A tryptophan on a helix of a bacterial short-chain dehydrogenase/reductase (SDR) was the landmark of this site, which also took in neighboring strands, a second helix and the N-terminus. The binder was a 123-residue nanobody, with numbering sequential along each chain. All structures and binding outcomes described here were computed rather than measured.

Target sequence: MKTVLITGTTSGIGKAFAEKFAYEGYNLILAARNEQKLKQQQAALQETYHVAVKYIAQDLTQENAAGLIMADIDKWKATIDVLVNNAGFNECGFFTDTSLDRELEMINMHIRFVTELTKRILVHMKENGYGRILNVGSTGSFIPSPTDAVYSATKAYIMSFSNALRGELSKTGIKITTLCPGATKTEFAAKANIQNTLLFKIAVMNPEKVVGIAYRKMMKGRRLVIPGIYNKLLVVFSKVMPISLTNRITVFMMR

Starting nanobody: EVQLVESGGGLVKPGGSLRLSCAASGFTFSPLMMAWFRQAPGKEREFVSAILDDGSIVYARSVKGRFTISRDNAKNSLYLQMNSLRAEDTAVYYCAASEKFRSLKNSQAYDYWGQGTLVTVSS

The predicted pose of the binder on its target:
Amino acid sequence: MKTVLITGTTSGIGKAFAEKFAYEGYNLILAARNEQKLKQQQAALQETYHVAVKYIAQDLTQENAAGLIMADIDKWKATIDVLVNNAGFNECGFFTDTSLDRELEMINMHIRFVTELTKRILVHMKENGYGRILNVGSTGSFIPSPTDAVYSATKAYIMSFSNALRGELSKTGIKITTLCPGATKTEFAAKANIQNTLLFKIAVMNPEKVVGIAYRKMMKGRRLVIPGIYNKLLVVFSKVMPISLTNRITVFMMR
Amino acid sequence: EVQLVESGGGLVKPGGSLRLSCAASGFTFSPLMMAWFRQAPGKEREFVSAILDDGSIVYARSVKGRFTISRDNAKNSLYLQMNSLRAEDTAVYYCAASEKFRSLKNSQAYDYWGQGTLVTVSS
């Protein structure tokens, strides 16, 4: 009788995670902004998989979002066995052309919210002696990304944060996995207006395949999941190349 | 002390209807989850339907479209309207409740149980 908390579940990889965990028999707590989509998602998942589903409609860029989520979890007396930190968005473009407000919201969601929620959930997981946490990073966690400066920086934060916590938790029943997908065919790519870039055209993966790989690896307690051989190679080459060459390649591929 | 008391069972012909009630008492707040289970002679207890405190509902496939679960949170009462009854619906029906968010279909997820009410569907 296991429960998963998943953020950003109404589209893309987050939606695929909700489907996968429901298929695996988990009860679900879904957190996202759009209440109408969450209500529809709850009904569909309960109908299809016969698991209990609760949702929390909350703007995850807001300061009190993690506290409000924990208040509902405590009200329901839920034990969170798995946390999937997936909520996110990107504002693609040269930094001088993109919206500052959107970039600050990205920081609030990817860094502040994830940090606070993870801290609060870890208290309960340590009391229970078991946990699995999956943090959605990006290949941008490793690769300098012209046109994605703030986004890639927030995903680098997630990688460093997850690695440090994994070291602290090494003798516990709690495992932290970082998922670093490349481009995936999702609404996220359409909303970020990156569908036409060369990088997207050569690195696309199906969200269901990404999630299937991620689920298996996180349940085994793996530290890092980079789905797809191309993405693995890209990350390896980024570690040995000069930053200036990597930047030139990235801008060429974002054409 | 928490108590669940079922009522409304009886004998009914195939195709008929019956309404079960469960009165819950002793809870400080309405239970988070309430459910109906049933147990036919010689068989294991099986899930029939569950309803959460927010009104969301799950049915077993064998009863979907024929049974309707509802609850009255103010009275802590649970109901099961059973239509188009079949011989295979013959069982003792149990009311169950949990104050915790757990698996809906697993009987071990429910801490409180009634004594059951017999439903017999026979010609």

In the starting model, the binder's CDR3 laid Phe101 across the target's strands, CDR2 met the target's Gln42, Gln46, His50 and Lys54, and CDR1 reached that tryptophan, Trp76. Each step made substitutions in the best design so far, the reference.

The first step, L32I+K100A, likely won on binding against the starting design. Binder Ile32 rested on target Trp76 as leucine had, keeping an aliphatic group against the indole. Binder Lys100 had lain against target Lys77, whereas alanine only grazed Trp76 and Lys77. Removing a positive charge beside another may have helped, but neither substitution was tested alone. Both were carried forward.

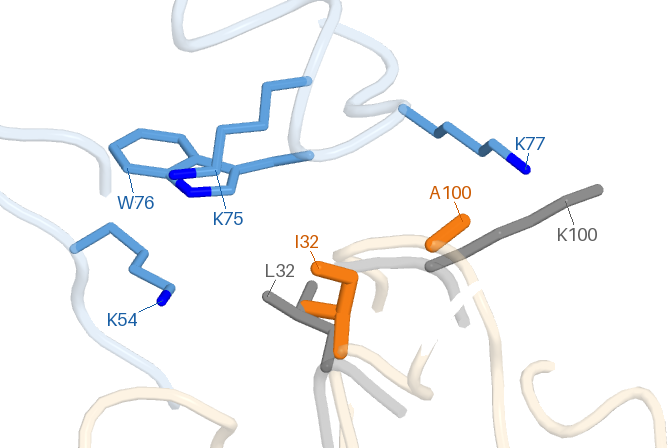
L32I+K100A near target Trp76 and Lys77, with old side chains in gray, new ones in orange and target residues in blue. Throughout, dashed lines are the polar contacts of just the one model drawn; a bond that most other predictions lack is treated as absent in the text.

The F101H+R102Y variant was predicted to bind far more weakly than the reference. Binder Phe101 had nestled among target Thr3, Asn27, Ile29, Ala52, Val53, Lys54, Trp76 and Ala78, its backbone hydrogen-bonded to that of Trp76. Binder Arg102 had made a backbone hydrogen bond with target Asn27. The variant could not be placed reliably and was dropped. A smaller, more polar histidine plausibly suited this largely nonpolar patch poorly, though the tyrosine may have contributed.

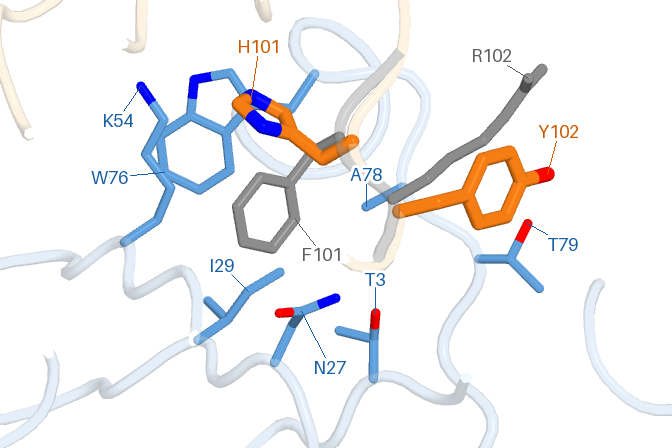
F101H+R102Y laid onto the earlier pose, with target Thr3, Asn27, Ile29 and Trp76.

For S56K+S103R, the computed outcome was strongly negative for binding. Binder Ser56 had skimmed target Gln42, Gln46 and Val53, and binder Ser103 had sat against target Met1. No dependable pose emerged, so the new contacts were unknown. Long cationic side chains may have been unwelcome on a surface already bearing several lysines. The reference stood.

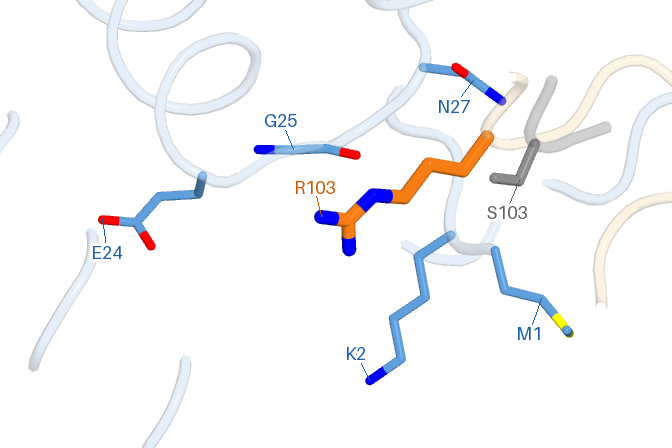
S103R with target Met1, Lys2, Glu24 and Asn27.

Following V58I+E99L, the binder was expected to hold the target more tightly. Binder Ile58 kept valine's contacts with target Gln46 and His50, and its extra carbon may have filled the space better. Binder Leu99, like the glutamate before it, only brushed target Trp76 and Lys77. With the partners unchanged, the contacts did not reveal which substitution mattered. This variant became the reference.

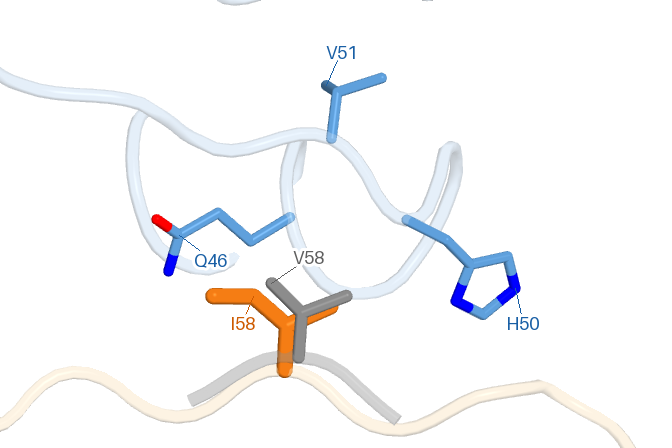
V58I with target Gln46, His50 and Val51.

In terms of predicted binding, S103L+A109D was an improvement over the reference. Binder Ser103 had touched target Met1, while leucine lay against Lys2 and Asn27 instead. Even polar side chains offer some carbon surface, lysine's long stem especially, and leucine may have exploited it. Binder residue 109 made no lasting contact as alanine or aspartate, although an indirect effect remained possible. Both substitutions were kept.

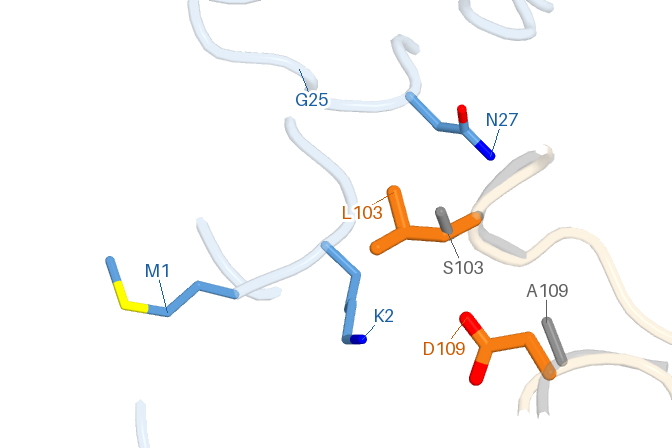
S103L+A109D with target Met1, Lys2 and Asn27.

When I58M+L104T was applied, modelled binding weakened sharply. Binder Ile58 had leaned on target Gln46 and His50, and binder Leu104 on target Val51 and Ala52. The variant found no convincing position and was discarded. Methionine is more flexible than isoleucine, and threonine brings a hydroxyl to a nonpolar contact, so either could have loosened the fit.

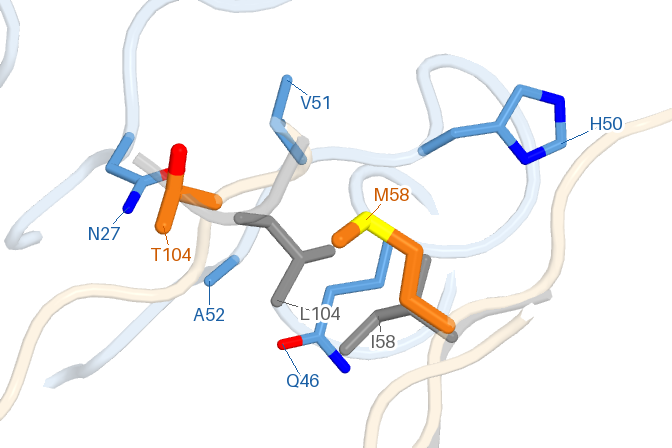
I58M+L104T laid onto the earlier pose, with target Gln46, His50, Val51 and Ala52.

Against the reference, I32W+D54Q likely lost on binding by a wide margin. Binder Ile32 had contacted target Trp76, while binder Asp54 had formed a hydrogen bond with target Gln42 and a salt bridge with target Lys54. The variant's placement was too uncertain to read. Glutamine cannot supply the charge for a salt bridge, and tryptophan may have crowded the target's indole. Neither was retained.

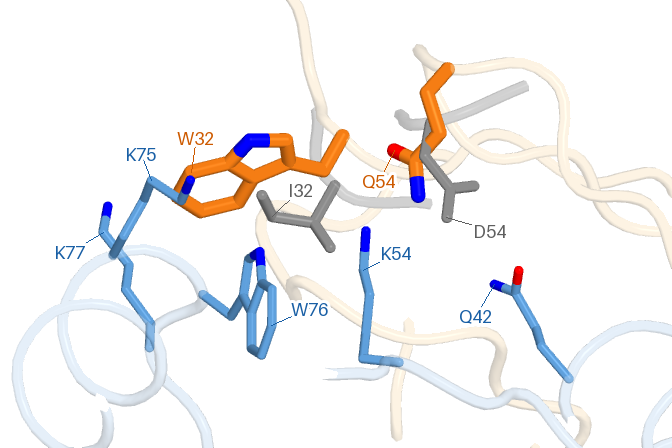
I32W+D54Q laid onto the earlier pose, with target Gln42, Lys54 and Trp76.

The L104V+N106S variant was predicted to bind on par with the reference. Binder Val104 preserved leucine's contacts with target Val51 and Ala52, suggesting that a smaller hydrophobe sufficed, and binder residue 106 had no stable partner in either form. Elsewhere, binder Ser56 gained a hydrogen bond to target Gln42 and binder Ile58 reached target Ala52, without evident net benefit. The reference was unchanged.

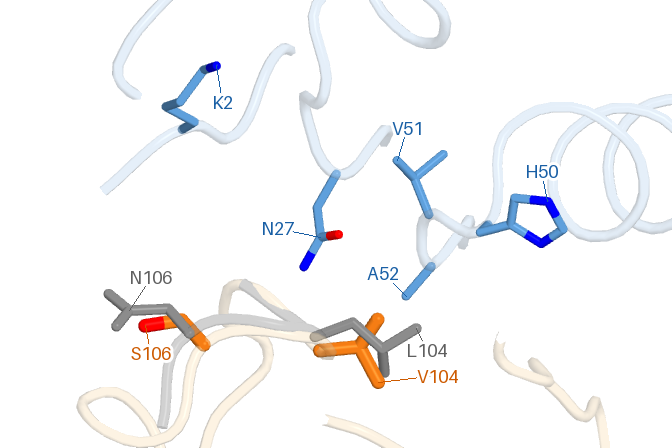
L104V+N106S with target His50, Val51 and Ala52.

For I57T+L104V, the computed outcome was positive for binding. Binder Ile57 had scarcely reached target Gln46, whereas Thr57 made a backbone hydrogen bond with it. Binder Val104 retained target Ala52 but let go of Val51. The added contacts of binder Ser56 and Ile58 from the preceding step also returned. Since those and L104V had accompanied a tie, Thr57 seemed the likelier contributor, though it was never tested alone. Both substitutions entered the reference.

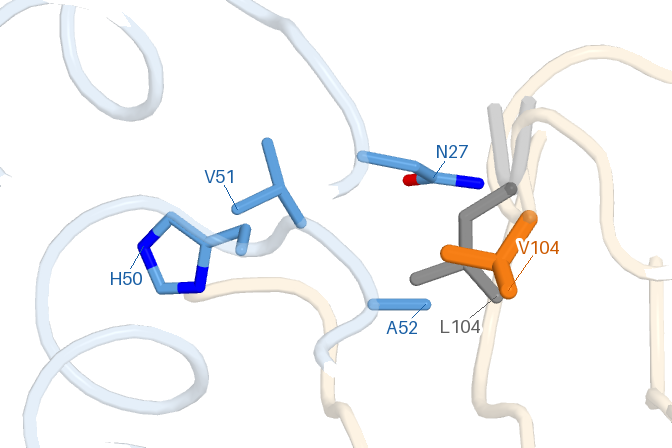
L104V with target Asn27, His50, Val51 and Ala52.

Following A100V+R102Q, the binder was expected to hold the target much less tightly. Binder Val100 still met target Lys77, and binder Gln102 kept arginine's contact with target Met1 and its backbone hydrogen bond with Asn27, so the local contacts did not explain the result. Farther off, binder Ile58 lost target Ala52 and binder Leu103 lost target Lys2, perhaps because the nanobody sat differently. The pair was set aside.

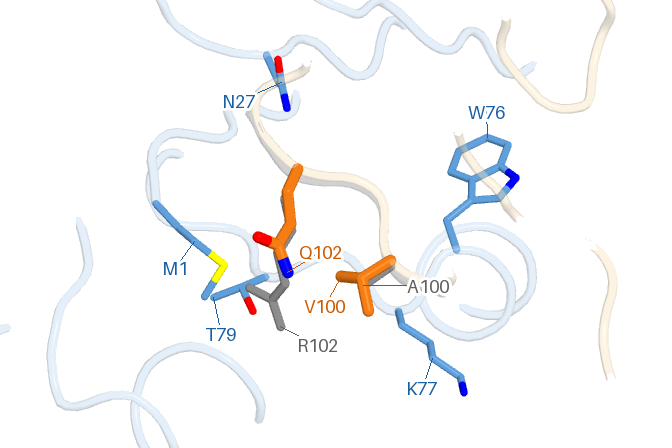
A100V+R102Q with target Met1, Asn27, Trp76 and Lys77.

In terms of predicted binding, D54Q+I58H was a large setback. Binder Asp54 had hydrogen-bonded to target Gln42, and binder Ile58 had fitted against target Gln46, His50 and Ala52. The variant yielded no trustworthy pose, and the reference stayed. A polar ring may have been a poor replacement for isoleucine. D54Q had now figured in two heavy losses, but each time with a companion that could have been responsible.

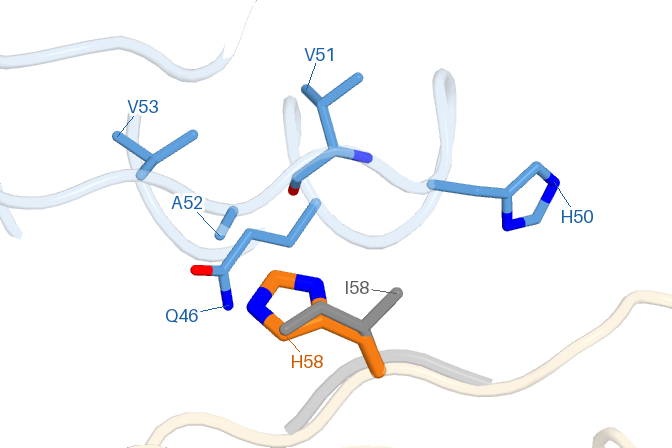
I58H laid onto the earlier pose, with target Gln46, His50 and Ala52.

When S30E+N106R was applied, modelled binding persisted essentially unchanged. Binder residue 30 had no consistent contact as serine or glutamate. Binder Arg106 just reached target Met1, which asparagine had not steadily done, while binder Arg102 lost its contact with that methionine. These peripheral changes apparently counted for little, and neither substitution was adopted.

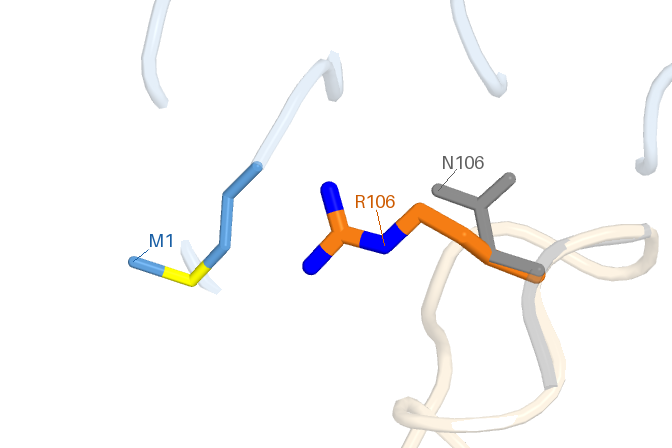
N106R with target Met1.

Against the reference, F29S+S30E likely tied on binding. Neither of these binder CDR1 positions engaged the target before or after, which probably explained why even removing an aromatic ring made little difference. The reference was kept.

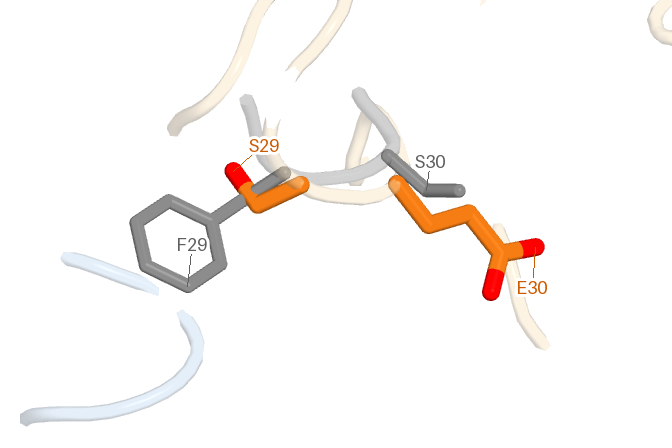
F29S+S30E, with no target residue close enough to be drawn.

The R102T+N106R variant was predicted to bind about as well as the reference, and did not replace it. Binder Thr102 gave up arginine's contact with target Met1 but kept the backbone hydrogen bond with target Asn27, while binder Arg106 again made a glancing contact with Met1. Arginine therefore seemed dispensable at 102. That cast some suspicion on valine in A100V+R102Q, without clearing glutamine.

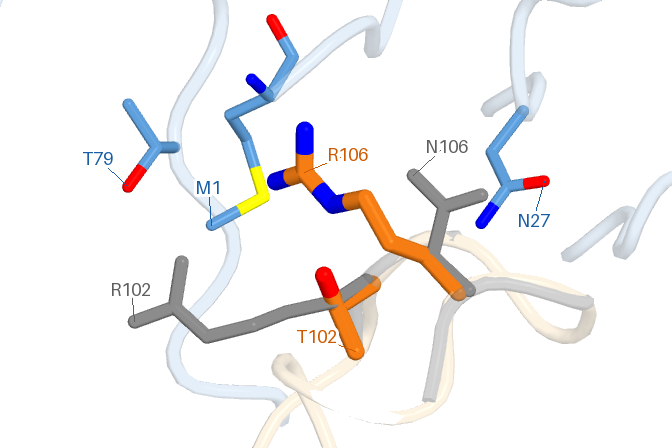
R102T+N106R with target Met1, Asn27 and Thr79.

The best design overall came from the ninth step and carried L32I+I57T+V58I+E99L+K100A+S103L+L104V+A109D. It was predicted to bind far better than the start, with a confidently modelled interface.

Final nanobody: EVQLVESGGGLVKPGGSLRLSCAASGFTFSPIMMAWFRQAPGKEREFVSAILDDGSTIYARSVKGRFTISRDNAKNSLYLQMNSLRAEDTAVYYCAASLAFRLVKNSQDYDYWGQGTLVTVSS

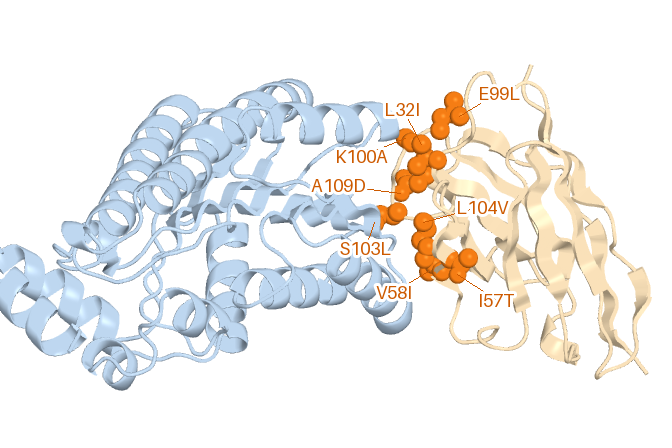
The whole final complex, with the target in pale blue, the binder in pale orange and side chains that differ from the start as orange spheres.

Taken together, the predictions favored a nonpolar CDR3 anchor, with binder Phe101 spread over the target's strands around Ile29, Ala52 and Val53 and backbone-bonded to Trp76. Around it, the preferred binder had modest aliphatic side chains: Ile32 on target Trp76, Ala100 on target Lys77, Leu103 on target Lys2, and valine or leucine at 104 on target Ala52. Binder position 102 kept its backbone bond to target Asn27 with several side chains, and positions 29, 30 and 106 appeared tolerant.

In CDR2, the predictions favored Ile58 against target Gln46, His50 and Ala52, next to short polar residues. Binder Asp53 paired with target Lys54, while binder Asp54, Ser56 and Thr57 supplied hydrogen bonds to the Gln42 and Gln46 pair on the target's helix. Binder Tyr59, Arg61 and Lys105 gathered around target His50. The changes to avoid, with the caveat that each came in a pair, were polar replacements at binder 101 or 104, methionine or histidine at 58, long cations at 56 and 103, tryptophan at 32, glutamine at 54, and Val100 together with Gln102.